Engineer: The binder covers a largely nonpolar stretch of helices on the target, G protein, along with a neighbouring strand edge and loops. It is an 88-residue minibinder.

Target: MLSLKFNANQVRNYLNKLIKKFQNLNPELHKVGQLMVASTDENFQKEQSPYGEKWEHLAPSTLKYKASRGFIMQILQRQGLLRSSIRYRIEKGRVEVGSPLPYASYLQEGTKKMPKRQFLGVSQRDRREIIAILKGSLR

Starting binder: QKYVWLVFSLFGSSSSSSSSSSSAKISLPLSDGGKIPKNASKIFTVLKKYKEADEKGDLSDKDLKKMDKKVKKHVKKLRKALDEAEKQ

Backbone model:
């Protein structure tokens, strides 16, 4: 028999599977969260932005503001604590990646006295991996 | 205090909640025109209509066939848009 007949049960199964998938994307959100935490940690390890730009070296001779050794050590301590604080959390169909530390923005954006140490952002590699996760969800 | 968070919403955001945390723009896909959220929205619309009609027992085979065709069309377009974005 030619098997091109419409199968209502097969269609219902397909549509119900899609509904179930789109009602719960938490597995995909977890994958994105894990990916972004790892990508962010790599930026700290390499001392570079998500876009490949190296952070300015912290030394008195390179800073626009004359900084004490104590000030530089404080920046390095905060940088290390910030690195260990990077996490993700899932809320109502979203994943958030970042840090609960209130001074995270000072490192991310820099200040008048401190060059920026941008760690958070979406690189081209991150973008491709996220798209791959979305493509996988459609199988 | 001002927190720094990236926020990701897959296939489109339904979030308008009053969060006090700062968030970064999600850059998906690279192509203009918003083809990914557009086709996802069309899929969601048909699936919602299907679910409502199915609960009422109000689905003919003709209606089901039409919904199947429309959903598959937009899934194909969504996958194509994702493929194009991945190449950027």
């Amino acid at each position: 028999m030619l098997s091109l007949k419409f199968n209502a049960n097969q269609v219902r199964n397909y549509l119900n599977k899609l509904i179930k998938k789109f009602q719960n994307l938490n597995p995909e959100l977890h994958k994105v969260g894990q990916l972004m935490v790892a990508s962010t940690d790599e930026n700290f390890q390499k001392e570079q932005s998500p876009y490949g730009e190296k952070w300015e070296h912290l030394a008195p001779s390179t800073l626009k503001y004359k900084a004490s050794r104590g000030f530089i050590m404080q920046i390095l301590q905060r940088q290390g604590l910030l690195r260990s604080s990077i996490r993700y959390r899932i809320e109502k169909g979203r994943v958030e990646v970042g840090s609960p530390l209130p001074y995270a923005s000072y490192l991310q954006e820099g200040t008048k006295k401190m060059p920026k140490r941008q760690f958070l952002g979406v690189s081209q590699r991150d973008r491709r991996e996220i798209i791959a996760i979305l493509k996988g969800s459609l199988r | 205090q001002k927190y720094v968070w990236l926020v990701f919403s897959l296939f489109g955001s339904s979030s308008s909640s009053s969060s006090s945390s700062s968030s970064a723009k999600i850059s998906l896909p690279l192509s203009d025109g918003g083809k990914i959220p557009k086709n996802a929205s069309k899929i969601f619309t048909v699936l919602k209509k299907y679910k409502e009609a199915d609960e009422k027992g109000d689905l003919s085979d003709k209606d089901l066939k039409k919904m199947d065709k429309k959903v598959k069309k937009h899934v194909k377009k969504l996958r194509k848009a994702l493929d194009e974005a991945e190449k950027q």

How do they fit together?

Analyst: The binder's first strand pairs with the target's at Val95 and Val97, while its two helices lie against the target's helices. Nothing here rests on measured affinity: structures and binding outcomes alike are predictions.

Engineer: The first step mutates the binder's Gln1 to Met, Tyr3 to Leu, Phe11 to Arg and Lys65 to Met. What happens?

Analyst: It is predicted to bind worse, so the start remains the current lead. Positions 1 and 3 leave the target loop around Pro102, and Arg11 loses the phenylalanine's contacts with target Phe22, Leu134 and Leu138. A charge plausibly suits that greasy patch poorly, but no mutation is tested alone.

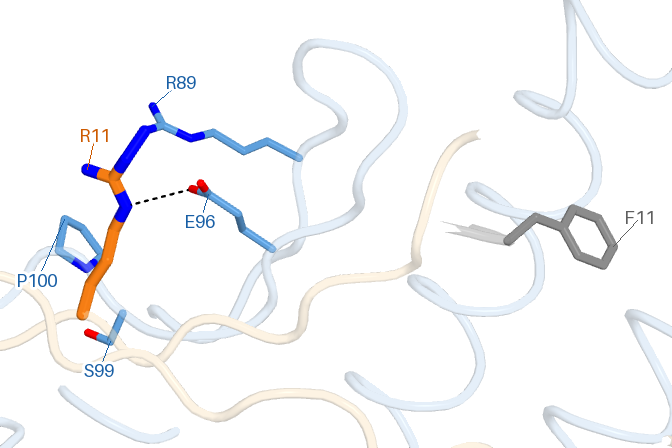
Phe11 to Arg near target Arg89, Glu96, Ser99 and Pro100, with the old binder laid onto the new pose, the old side chain gray, the new one orange and target residues blue. Dashes in these pictures mark polar contacts in a single prediction; the text goes by what most predictions agree on, which may be fewer bonds.

Engineer: What about Trp5 to Val, Phe44 to Met, Tyr50 to Val and Lys65 to Phe?

Analyst: Predicted binding is essentially unchanged, and none is kept. Val5 touches only target Val97, and Val50 only Leu15. Met44 still meets target Phe22, while Phe65 trades Phe6 for Asn7, Ala8 and Val11. Gains may offset losses.

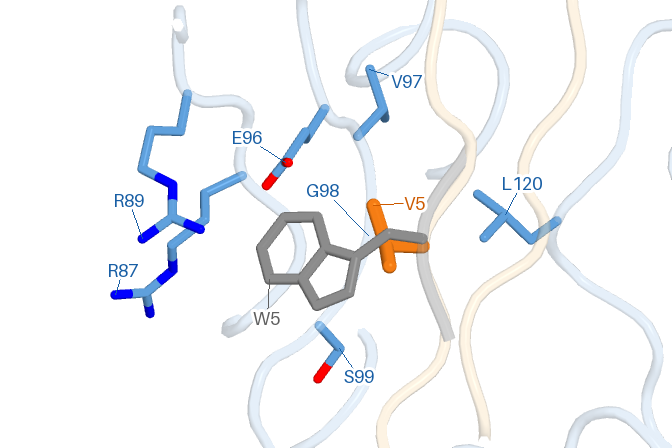
Trp5 to Val, with target Arg87, Arg89 and Glu96 to Ser99.

Engineer: And Ser27 to Asp, Leu30 to Glu, Arg79 to Asp and Asp83 to Arg?

Analyst: Predicted binding is reduced. Arg83 gives up a salt bridge to target Lys135, Asp79 leaves Leu138, and Glu30 only grazes Arg127. Any of these could outweigh removing the positive charge beside target Arg139.

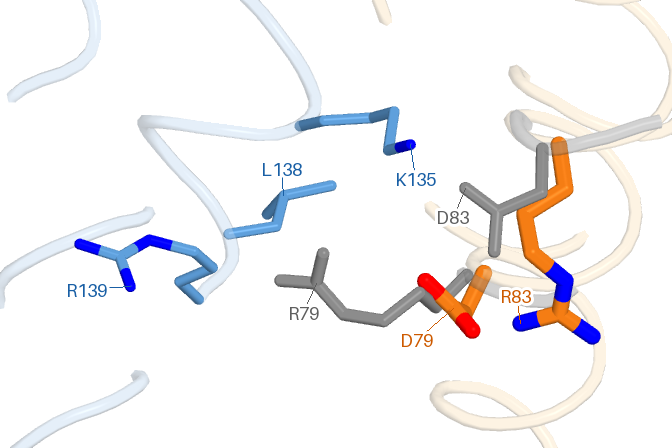
Arg79 to Asp and Asp83 to Arg, with target Lys135, Leu138 and Arg139.

Engineer: Tyr50 to Gln, by itself?

Analyst: That is predicted to bind far worse. The tyrosine, on the binder's first helix, lies against target Leu15, Asn16 and Ile19 and hydrogen-bonds to Asn16. Glutamine keeps only Leu15. Valine lost the same contacts within a neutral combination, so either its companion mutations compensated or this spot prefers a nonpolar group.

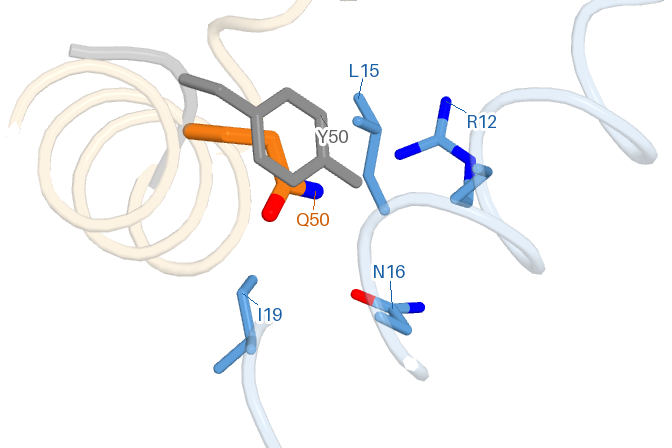
Tyr50 to Gln, with target Arg12, Leu15, Asn16 and Ile19.

Engineer: Next door, Lys51 to Tyr?

Analyst: Predicted binding is reduced. The lysine hardly reaches target Ile19 and Gln23, whereas tyrosine rests on Ile19. That added contact does not explain the decline.

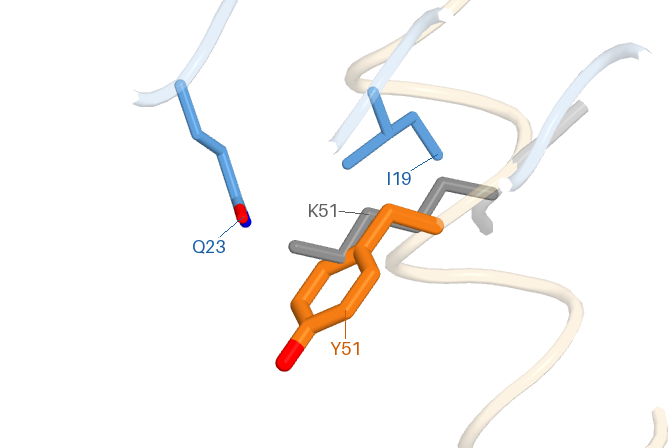
Lys51 to Tyr, with target Ile19 and Gln23.

Engineer: How does Phe44 to Arg fare?

Analyst: It is predicted to bind better and becomes the current lead. Both side chains reach from the first helix to target Phe22, and arginine may benefit from placing its charge against the aromatic ring. Elsewhere, binder Lys2 gains a backbone hydrogen bond with target Ser105, and binder Phe8 shifts from target Met36 and Val97 toward Leu29 and Leu134, so the cause may not be local.

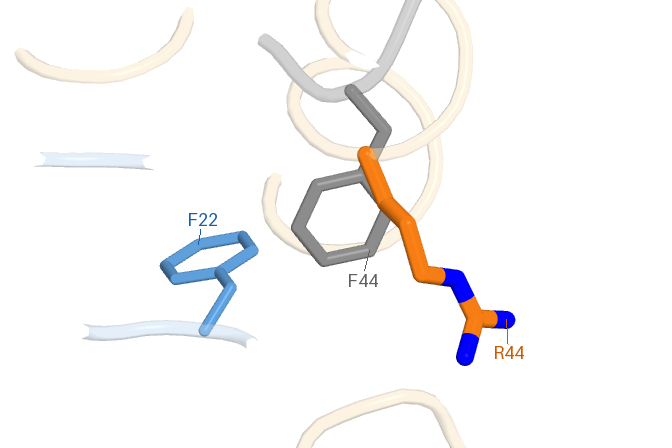
Phe44 to Arg, with target Phe22.

Engineer: On that lead, Gln1 to Ser, Phe8 to Leu, Leu82 to Tyr and Glu86 to Met?

Analyst: The set is predicted to bind worse. Phe8 fills a hydrophobic pocket of target Leu29, Val32, Val95, Ile130 and Leu134, where leucine reaches only Val95. Met86 loses a salt bridge to target Lys135, although Tyr82 spreads onto Ile131 and Leu138. The emptier pocket is a plausible cause, but not an isolated one.

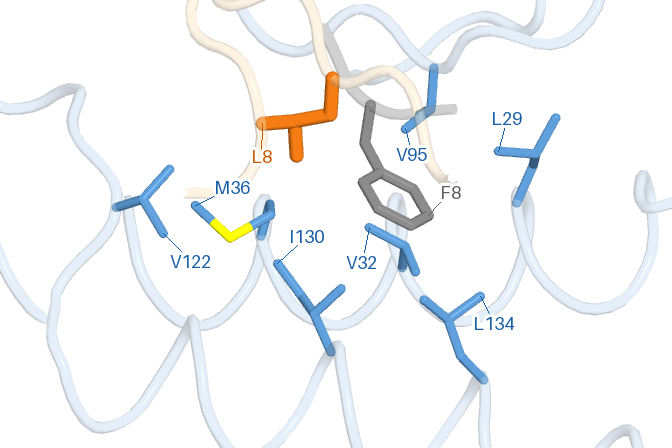
Phe8 to Leu, with target Leu29, Val32, Val95, Ile130 and Leu134.

Engineer: What does Glu86 to Gln do alone?

Analyst: Predicted binding holds steady, and the lead stands. At the end of the binder's second helix, the salt bridge to target Lys135 becomes a hydrogen bond, and glutamine also touches Ile131. The charge seems dispensable.

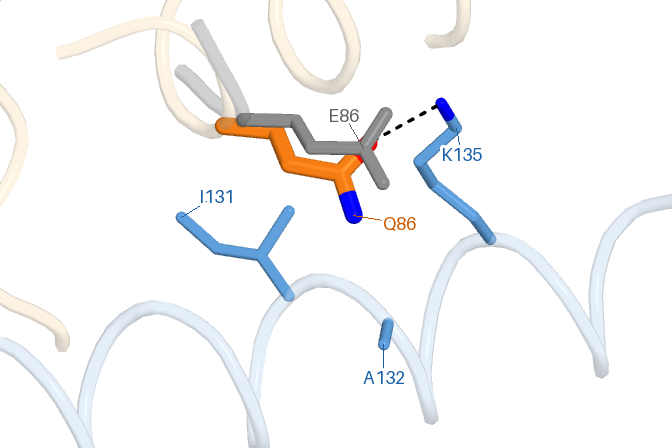
Glu86 to Gln, with target Ile131, Ala132 and Lys135.

Engineer: Then Phe8 to Trp, Leu28 to Ile, Pro29 to Ile and Leu59 to Glu?

Analyst: Predicted binding is reduced. Trp8 keeps the pocket contacts and Glu59 gains a salt bridge to target Arg12, but Ile28 loses Ile130, Ile29 leaves Val122, and binder Lys2 and Leu30 lose backbone hydrogen bonds. The larger ring might strain the fit, though these mutations cannot be separated.

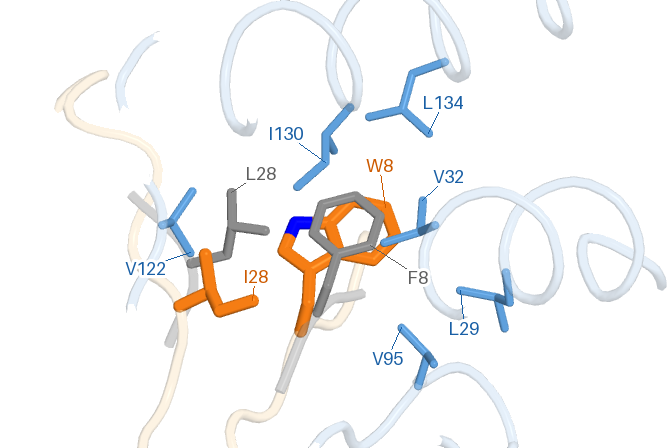
Phe8 to Trp and Leu28 to Ile, with target Leu29, Val32, Val95, Val122, Ile130 and Leu134.

Engineer: Gln1 to Gly?

Analyst: Predicted binding is about the same. The binder's tip swaps contact with target Pro102 for a backbone hydrogen bond to Tyr106, so it appears to need no side chain.

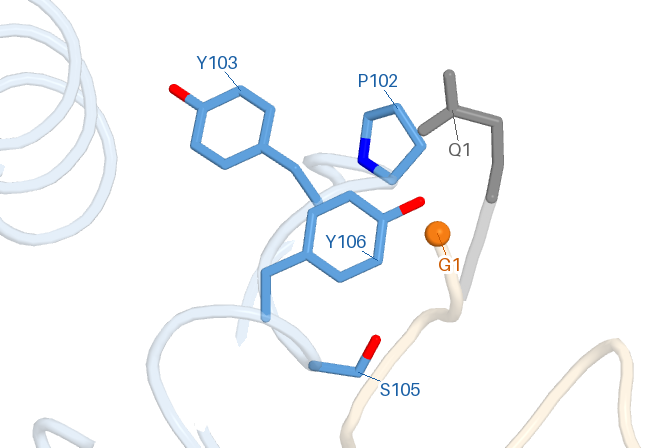
Gln1 to Gly, with target Pro102, Tyr103, Ser105 and Tyr106.

Engineer: And Phe8 to Met?

Analyst: It is predicted to bind about as well as the lead. Methionine touches less of the pocket but keeps target Val32 and the backbone pairing with Val95. A flexible, nonpolar chain can apparently stand in for the ring.

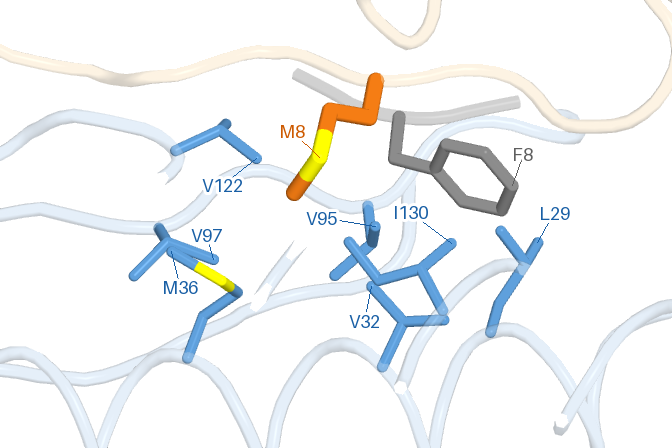
Phe8 to Met, with target Leu29, Val32, Met36, Val95 and Ile130.

Engineer: What follows from Pro29 to Asp?

Analyst: No real change in predicted binding. This binder loop position leaves target Val122 and only brushes Arg127, suggesting that the proline's contact contributes little.

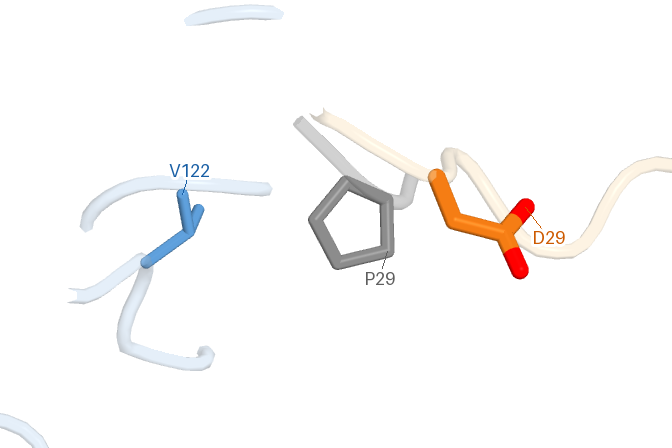
Pro29 to Asp, with target Val122.

Engineer: Its neighbour, Leu28 to Asp?

Analyst: Predicted binding is again effectively unchanged, although aspartate abandons target Val122 and Ile130. Even this hydrophobic contact looks optional.

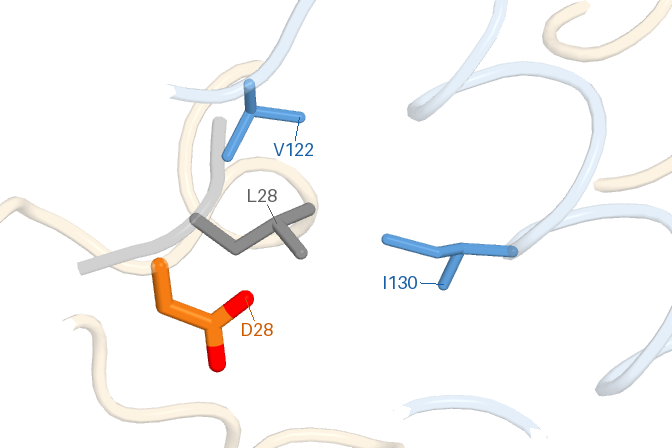
Leu28 to Asp, with target Val122 and Ile130.

Engineer: Ile26 to Lys?

Analyst: Predicted binding stays level. Neither residue on the binder's second strand makes lasting contact with the target, which may be why a charge is tolerated.

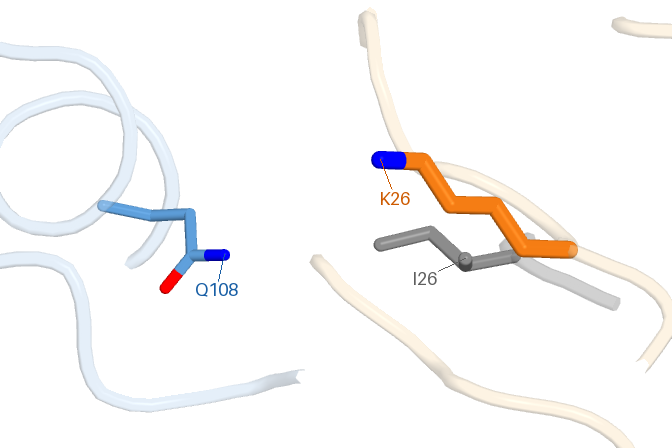
Ile26 to Lys, with target Gln108.

Engineer: How about Val75 to Leu?

Analyst: It is predicted to bind much the same. Valine, on the second helix, only skims target Tyr14 and Leu18, and the larger leucine just skims Tyr14. The lead is still the start plus Arg44.

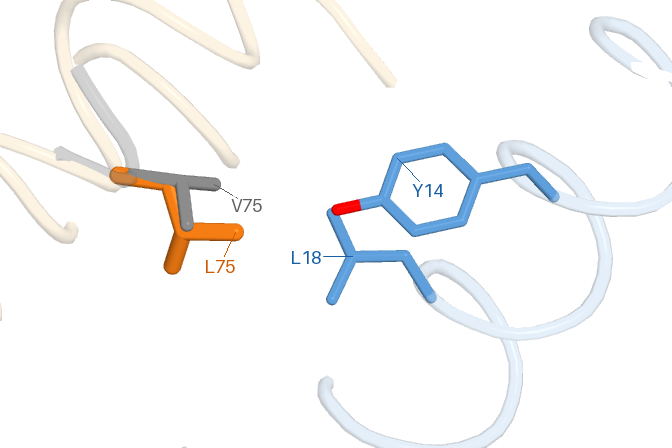
Val75 to Leu, with target Tyr14 and Leu18.

Engineer: Now Gln1 to Val, Leu6 to Tyr, Phe8 to Arg and Leu64 to Tyr?

Analyst: Predicted binding is sharply reduced. Arg8 is out of the pocket, and positions 6 and 8 lose their backbone pairing with target Val97 and Val95. Tyr64 keeps the leucine's partners. The cost of burying a charge could be dislodging the strand, though Tyr6 may contribute too.

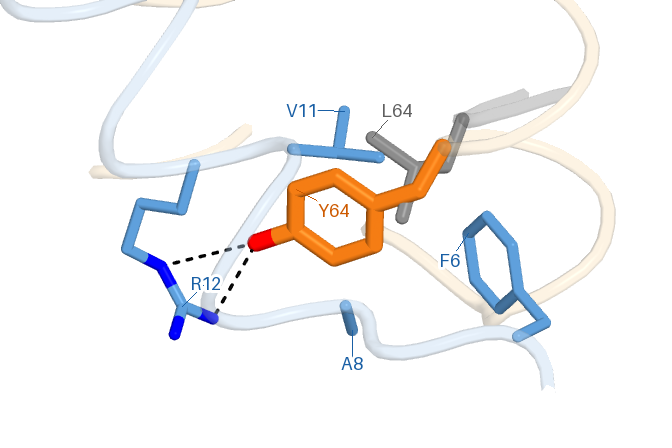
Leu64 to Tyr, with the old binder laid onto the new pose, beside target Phe6, Ala8, Val11 and Arg12.

Engineer: And Tyr3 to Pro, Ser17 to Pro, Ala24 to Met and Glu86 to Gln?

Analyst: Predicted binding is improved, and all four carry forward into the current lead. Pro3 keeps only target Pro100, but neighbouring binder Val4 gains a backbone hydrogen bond with target Ser99. Met24 newly reaches target Glu109, Gln86 hydrogen-bonds to Lys135, and Pro17 stays clear. The prolines may stiffen their loops. Gln86 was neutral alone, and no single mutation can take the credit.

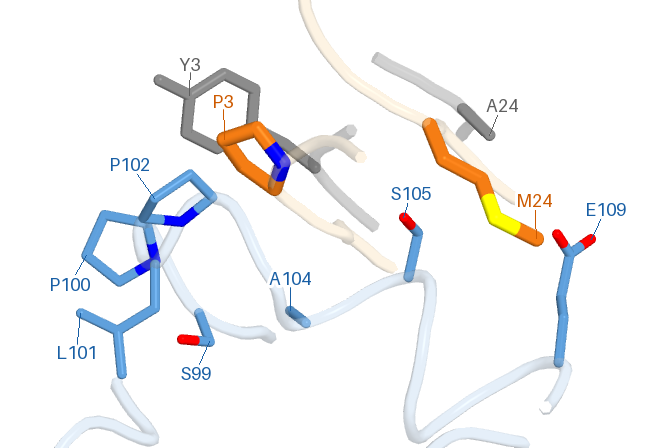
Tyr3 to Pro and Ala24 to Met, with target Ser99 to Pro102, Ala104, Ser105 and Glu109.

Engineer: From there, Ser14 to Gly?

Analyst: Predicted binding is practically unchanged, which fits a binder loop position with no steady hold on the target either way.

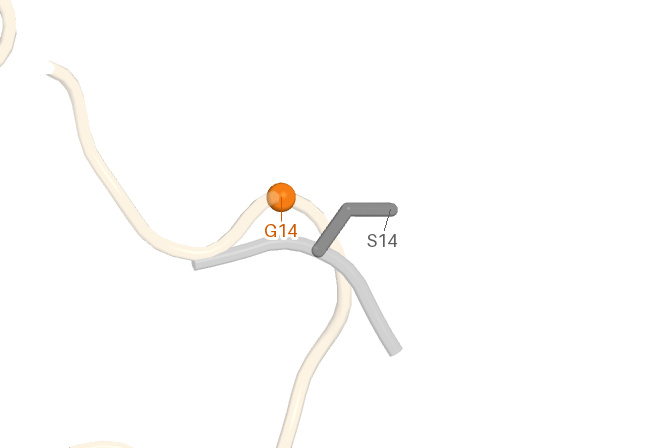
Ser14 to Gly, with no target residue close enough to draw.

Engineer: Ser23 to Glu?

Analyst: It is predicted to bind about equally well, so it is not kept. Serine makes no stable contact, while glutamate forms a salt bridge with target Arg89. From a flexible loop, that pairing may be worth little against competing water.

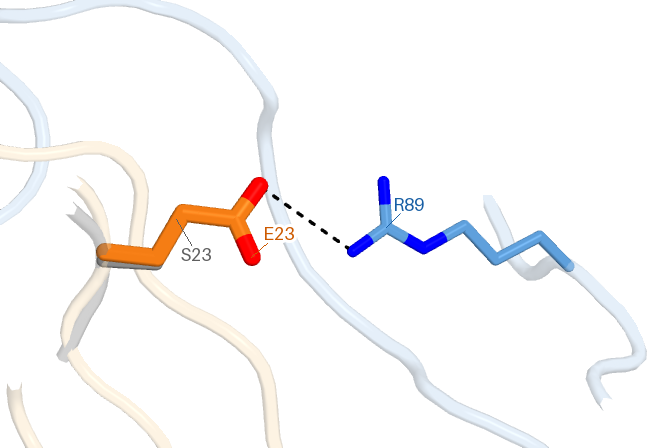
Ser23 to Glu, with target Arg89.

Engineer: Which design comes out best overall?

Analyst: The one carrying Tyr3 to Pro, Ser17 to Pro, Ala24 to Met, Phe44 to Arg and Glu86 to Gln. It is predicted to bind better than the start, with a confidently modelled interface.

Final binder: QKPVWLVFSLFGSSSSPSSSSSSMKISLPLSDGGKIPKNASKIRTVLKKYKEADEKGDLSDKDLKKMDKKVKKHVKKLRKALDEAQKQ

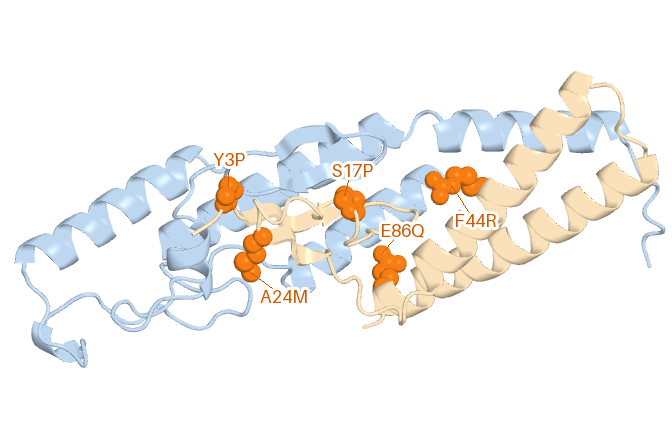
The whole final complex, with the target pale blue, the binder pale orange and side chains that differ from the start as orange spheres.

Engineer: So what does this target want from a binder?

Analyst: The predictions favor a strand paired with target Ser99, Val97 and Val95 through binder positions 4, 6 and 8, with phenylalanine or methionine at 8 in the hydrophobic pocket. On the helices, they favor Tyr50 against target Leu15, Asn16 and Ile19, and Arg44 against Phe22. Binder Leu47, Leu64 and Leu82 supply nonpolar packing throughout the successive leads, though none is tested alone. Binder Asp83 and Gln86 give target Lys135 acidic and polar partners.

Binder positions 1, 14, 23, 26, 28, 29 and 75 tolerate the single mutations tried, and an extra contact is no guarantee of better predicted binding. The clearest things to avoid are glutamine at 50 and tyrosine at 51. With less certainty, since they appear only in combinations, the predictions also disfavor arginine at 8 or 11 and reversed charges at 79 and 83.